The target was a pullulanase carbohydrate-binding module 41 domain-containing protein from Coriobacteriia, or possibly one domain of it: MWAPALEPGSHASSYADATGAGTNYVYLVDAADDRGNVRELQLIFFGRESDGEGWLGIEARGGSGVRYRACEAAEAPAAARRALDR

The starting design was a 91-residue minibinder: MSDKEAIKILEKYLKEIDKKKAKEIDEDIMLAVELMFERLAKEVDSGKLKKILSKLKEEVKGRRNHFGEDAGENFKKAMKHARKKLIKLLN

The predicted pose of the binder on its target:
């Protein structure tokens, strides 16, 4: 699934990590598949906020983005870009 | 098990995690760490240390289930802090 990167401050919640190393940030993101189906996923960024740049390639399991990476907008399928109005 | 015994086991284990390169840290390594925290949380006598180890177990579980691009690097940093936090409990 694919989504535009989220604005750094747009997290739905944050919490201190249990190790004391920093803060973890919870984002709710609308992501689209290669057929243009959109659903909300939870992403957690550990120790940093989203940088708000580019796009994300997301592996989803249920309502969670279980694996994600930065990608370019061109990697997102046209159907996904249209469904997300991008 | 005493706090000292548990923290000694964890110190040795987490030093090995610190020696790994960030790219070597995968979900299987995180699962092994998660299970170590879980096991020792069950075995320690101290309620305070049980609570700390249970929270560390859940932190690792969350990281294993939301595996981002820089997860290995961030995991190594977090485990280094966890090791220091645990050692402080003996002082």

The site combined a target loop, Asp17 to Ala21, with strands including Gln42 to Phe46 and Ser64 to Ala70. Binder helices 3 and 4 met the target loop, while the loop connecting them paired its backbone with target Val66 and Tyr68. All structures and binding outcomes here were computed, not measured.

The first mutant changed binder Leu56 to Phe and Phe67 to Gln. Leu56, in helix 3, had rested on target Ala18 and Thr19, while Phe67 made the backbone pairing and leaned on target Arg67. The model predicted improved binding, and this became the reference. Phe56 kept the same partners, Gln67 kept the pairing without the Arg67 contact, and binder His66 gained a hydrogen bond to target Gln42. The loop may have seated better, but neither change could be credited alone.

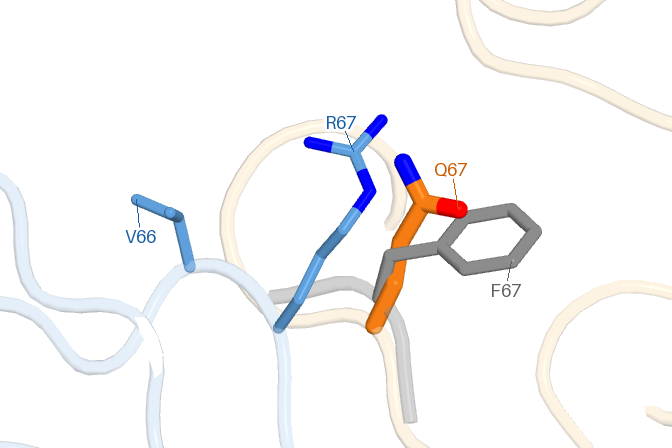
Phe67 to Gln, with the old side chain gray, the new one orange, and target Val66 and Arg67 blue. These views use one predicted model apiece and draw its polar contacts as dashes; the discussion ignores those that don't recur across predictions.

Next, binder Glu69 went to Gln. This loop glutamate had lain against target Arg69 and hydrogen-bonded to the backbone of Tyr68 and Ala70. The modelled interface became weaker. Gln69 lost the backbone bond to Tyr68, perhaps because attraction to Arg69 had helped hold the loop down.

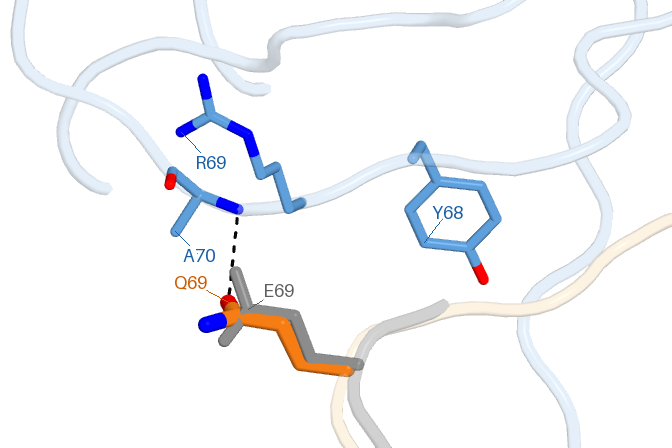
Glu69 to Gln, beside target Tyr68, Arg69 and Ala70.

Ile29 to Val altered a residue of binder helix 2 with no lasting target contact. Predicted binding stayed about the same, and the reference was kept. Valine made no lasting contact either, so the missing methyl group probably mattered little.

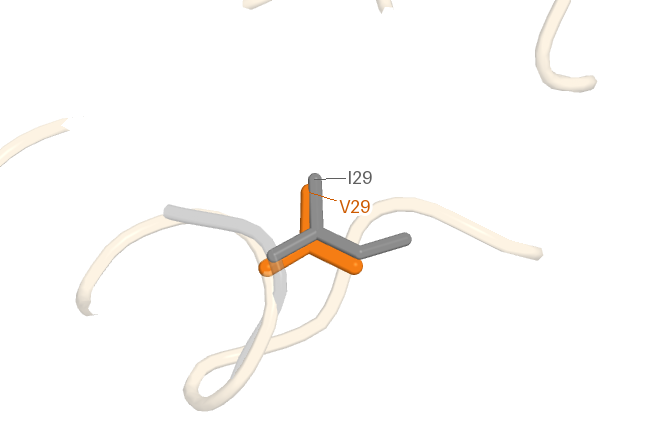
Ile29 to Val, with no target residue near enough to draw.

Binder Phe56, lying against target Ala18 and Thr19, was then changed to Ala. Computed affinity fell far below the reference, and the binder could not be placed reliably. A methyl group was probably too small to supply the packing that leucine or phenylalanine had provided.

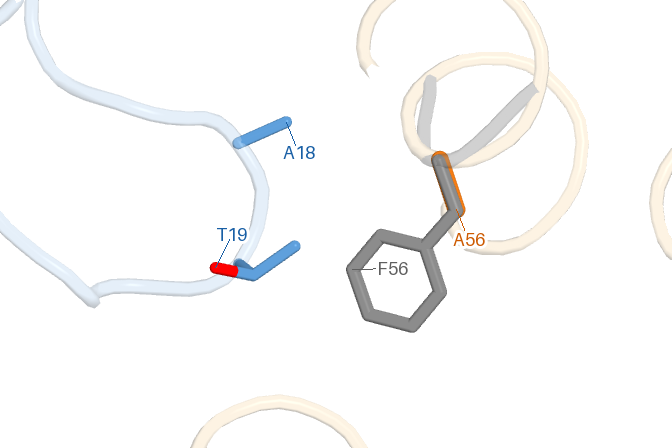
Phe56 to Ala, overlaid on the earlier pose beside target Ala18 and Thr19.

Asn65 to Val changed the end of binder helix 3, where asparagine only grazed target Arg61, Gly65 and Val66. The predicted complex appeared far less stable, with no dependable binding orientation. Such light contacts did not explain the loss. Asparagine tolerates backbone angles that β-branched residues resist, so it may have supported the turn into the loop.

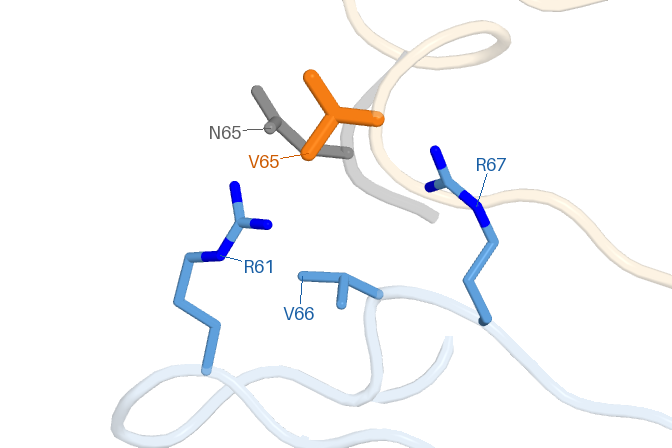
Asn65 to Val, near target Arg61, Val66 and Arg67.

Glu59 to Trp, also in binder helix 3, replaced a residue close to the like charge of target Asp17. The glutamate also packed against target Asp17 and Ala18 and hydrogen-bonded to Asn24 and the Ala18 backbone. The model reported severely impaired binding and settled on no convincing arrangement. Lost hydrogen bonds and the indole's bulk probably outweighed any relief of repulsion.

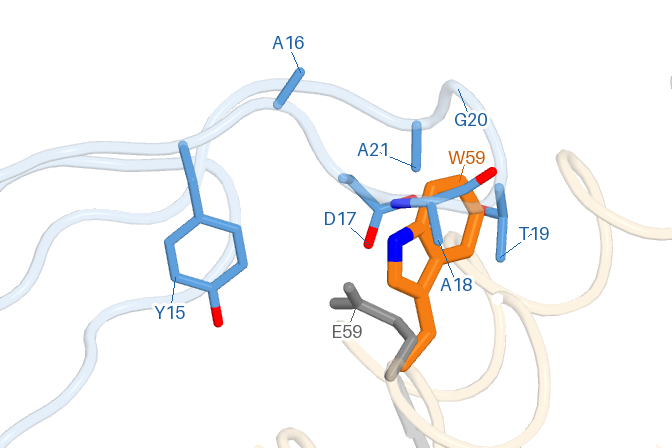
Glu59 to Trp, overlaid on the earlier pose along target Tyr15 through Ala21.

In binder helix 2, Glu27 to Lys reversed the charge of a residue salt-bridged to target Arg67. The interface was predicted to weaken. Lys27 found no steady partner, as one would expect of a positive side chain facing arginine.

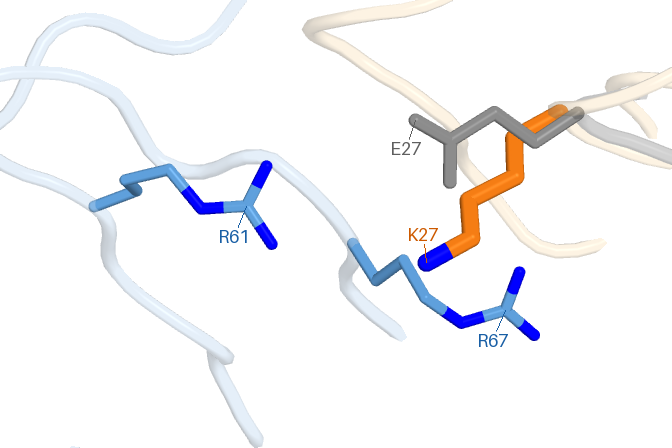
Glu27 to Lys, with target Arg61 and Arg67.

Another mutant combined binder His66 to Val with His81 to Tyr. In the loop, His66 had bonded to target Gln42 and nestled against Leu43, Ile44, Phe46 and Ser64; His81, in helix 4, covered target Thr19 to Ala21. In silico, affinity declined sharply. Tyr81 kept the same partners, but Val66 only brushed target Phe46 and Arg48, and binder Gln67 lost its backbone pairing. That pointed toward position 66, although the changes were not tested separately.

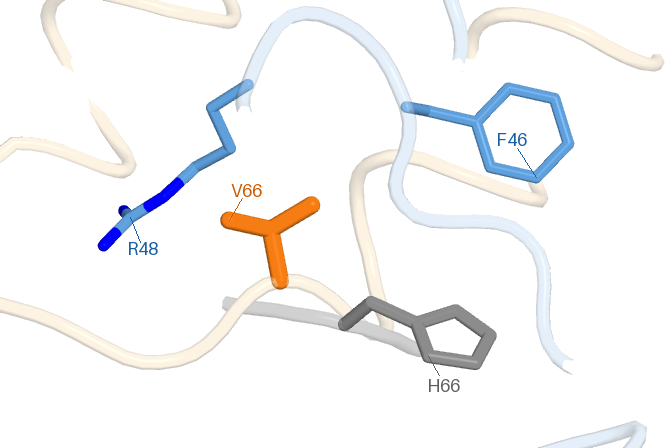
His66 to Val near target Phe46 and Arg48, with the old binder overlaid on the new pose.

Arg63 to Asp replaced a residue of binder helix 3 that formed a salt bridge with target Asp17 and lay on Phe46. Relative to the reference, predicted binding deteriorated greatly, leaving the binder's placement uncertain. Aspartate would probably repel Asp17 and be too short to cover the aromatic ring.

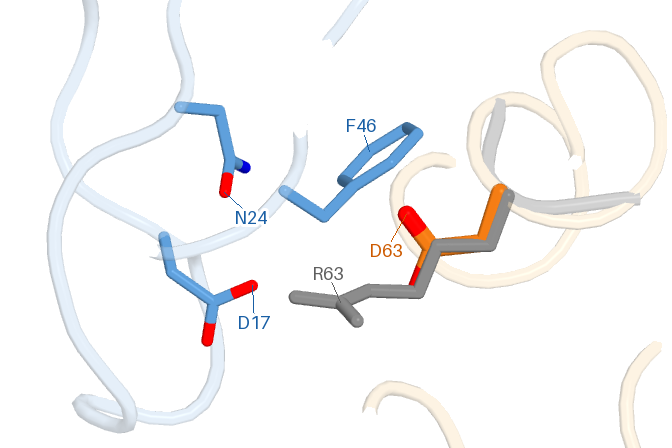
Arg63 to Asp, overlaid on the earlier pose with target Asp17, Asn24 and Phe46.

Binder Gln67, whose backbone paired with target Val66 and Tyr68, was changed to His. The modelled complex looked much less stable. His67 merely skimmed Tyr68, and neighbouring His66 lost target Gln42, Leu43 and Ile44. The side chain apparently influenced how the whole loop sat, though ring size alone could not explain it, since phenylalanine had allowed the pairing.

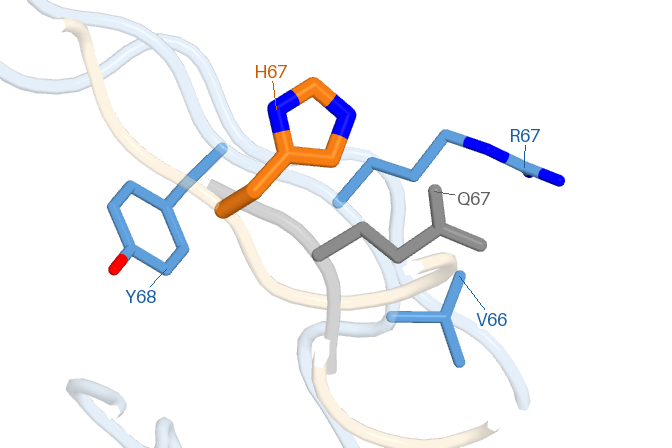
Gln67 to His, alongside target Val66, Arg67 and Tyr68.

Binder Phe56 to Leu came together with Gly68 to Ala. Phe56 had contacted target Ala18 and Thr19, while the loop glycine scarcely reached target Tyr68. The calculation gave improved binding, and this mutant became the reference. Leu56 kept both partners, Ala68 packed against target Phe45 and Tyr68, and the backbone of binder His66 gained a hydrogen bond to Tyr68. The new methyl plausibly filled a gap beside the rings, though its effect was not isolated.

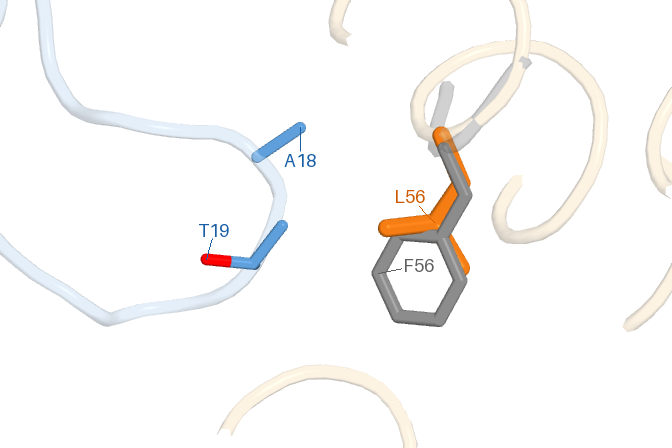
Phe56 to Leu, beside target Ala18 and Thr19.

Leu56 to Lys and Glu59 to Asn then altered two binder residues facing target Asp17 to Thr19, with Glu59 also bonding to Asn24. The predicted interface became far weaker, and no reliable docking emerged. Lysine may have put a charge where nonpolar packing was needed, and asparagine may have fallen short of the glutamate's partners.

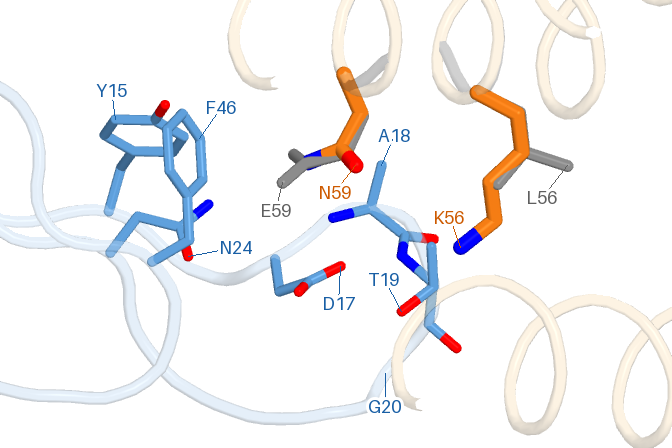
Leu56 to Lys and Glu59 to Asn, overlaid on the earlier pose near target Asp17, Ala18, Thr19 and Asn24.

Binder Asn65 to Glu was paired with Gln67 to Val. Asn65 had lightly touched target Arg61, Gly65 and Val66, and Gln67 supplied the backbone pairing. Computed binding deteriorated severely. Val67 preserved the pairing and contacted target Arg67, while Glu65 only grazed Val66. Binder His66, however, lost its backbone bond to target Tyr68, and Ala68 left target Phe45. Either change could have distorted the loop.

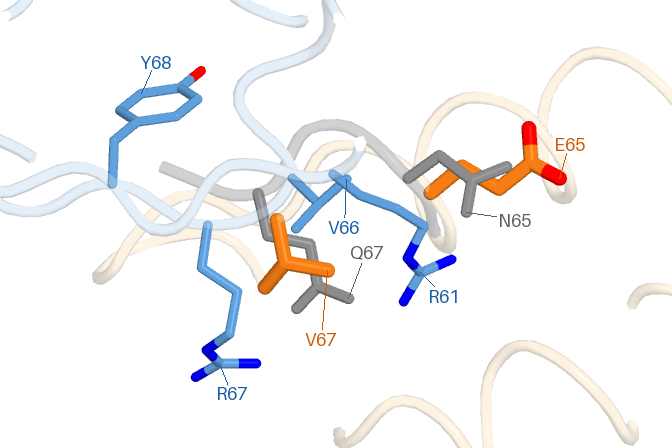
Asn65 to Glu and Gln67 to Val, with target Arg61, Val66, Arg67 and Tyr68.

The following mutant carried binder Gly62 to Ile and Ala68 to Gly. Gly62, in helix 3, had hardly touched target Phe46, whereas Ala68 sat against Phe45 and Tyr68. Modelled affinity dropped below the reference. Ile62 reached Phe46, but Gly68 gave up the aromatic packing, and binder Glu59 and His66 lost hydrogen bonds to target Ala18 and Tyr68, respectively. Crowding by isoleucine, the missing methyl, or both could have been responsible.

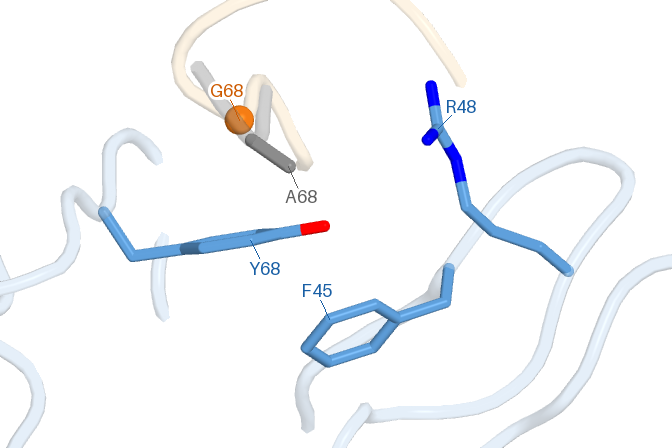
Ala68 to Gly, near target Phe45, Arg48 and Tyr68.

Binder Gly62, with its marginal contact to target Phe46, was then changed to Ala on its own. The predicted complex appeared more stable, making this the reference. Ala62 packed against Phe46 with no contacts lost elsewhere. A methyl probably fitted the available space, and alanine's preference for helices may also have helped.

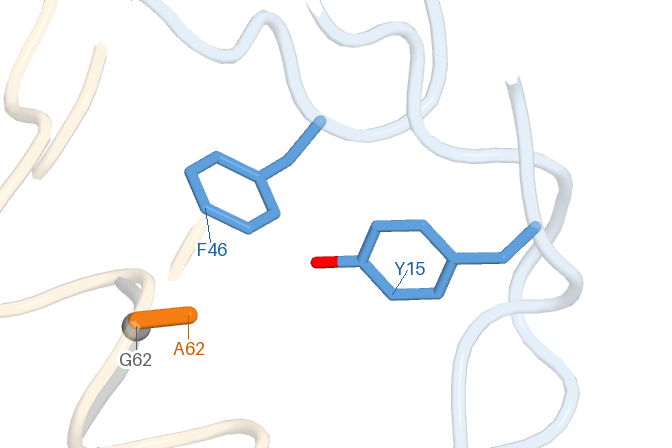
Gly62 to Ala, beside target Tyr15 and Phe46.

Asn65 to Ile revisited the end of binder helix 3, where asparagine now skirted target Arg61 and Ser64 to Val66. The model predicted greatly impaired binding. Ile65 only brushed Val66. Binder His66 gained a bond to the target Gly65 backbone but lost its Gln42 bond and Leu43 packing, and binder Glu27 lost a salt bridge to target Arg61. As with valine and glutamate here, a disturbed turn into the loop seemed plausible.

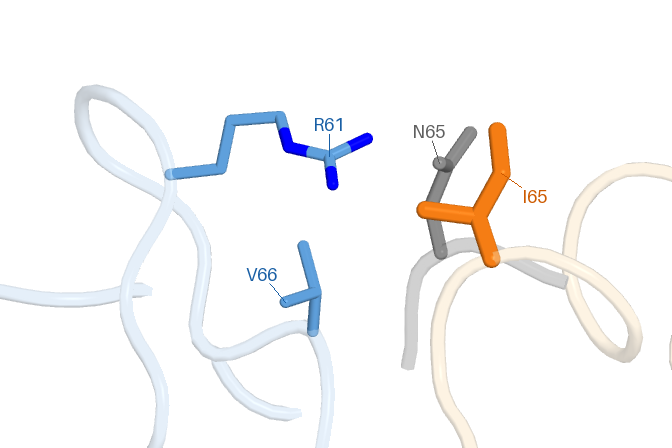
Asn65 to Ile, near target Arg61 and Val66.

The best design overall carried Gly62 to Ala, Phe67 to Gln and Gly68 to Ala, with Leu56 restored, and was predicted to bind far better than the start: MSDKEAIKILEKYLKEIDKKKAKEIDEDIMLAVELMFERLAKEVDSGKLKKILSKLKEEVKARRNHQAEDAGENFKKAMKHARKKLIKLLN

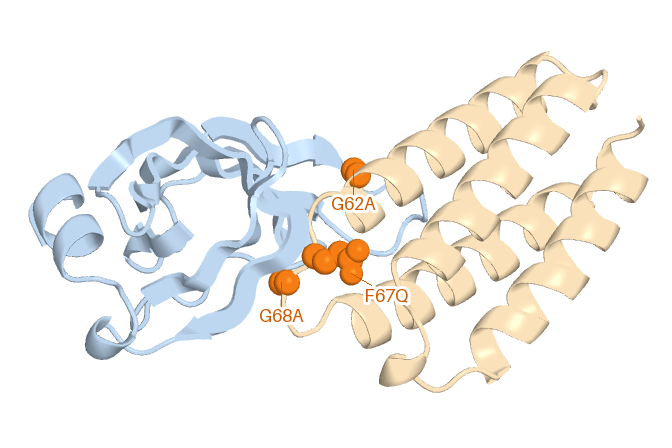
The final complex, with the target pale blue, the binder pale orange, and side chains differing from the start as orange spheres.

The predictions favored a binder loop paired with the backbone of target Val66 and Tyr68. Within it, they preferred His66 for hydrogen bonding and packing, Gln67 over histidine, and a negative charge at 69 beside target Arg69. Small methyl groups at binder 62 and 68 suited the target's aromatic patch of Phe45, Phe46 and Tyr68, although only Ala62 was tested alone. Asn65 appeared worth keeping despite its sparse contacts, probably for the loop's shape.

Against the target's Asp17 to Thr19 stretch, the predictions favored a substantial hydrophobic residue at binder 56, either leucine or phenylalanine, together with hydrogen-bonding Glu59 and positively charged Arg63. Acidic binder Glu27 complemented target Arg61 and Arg67. They argued against reversing the charge at 27 or 63, trimming 56 to alanine, putting a bulky ring at 59, and introducing β-branched residues at 65 or, less certainly, 66.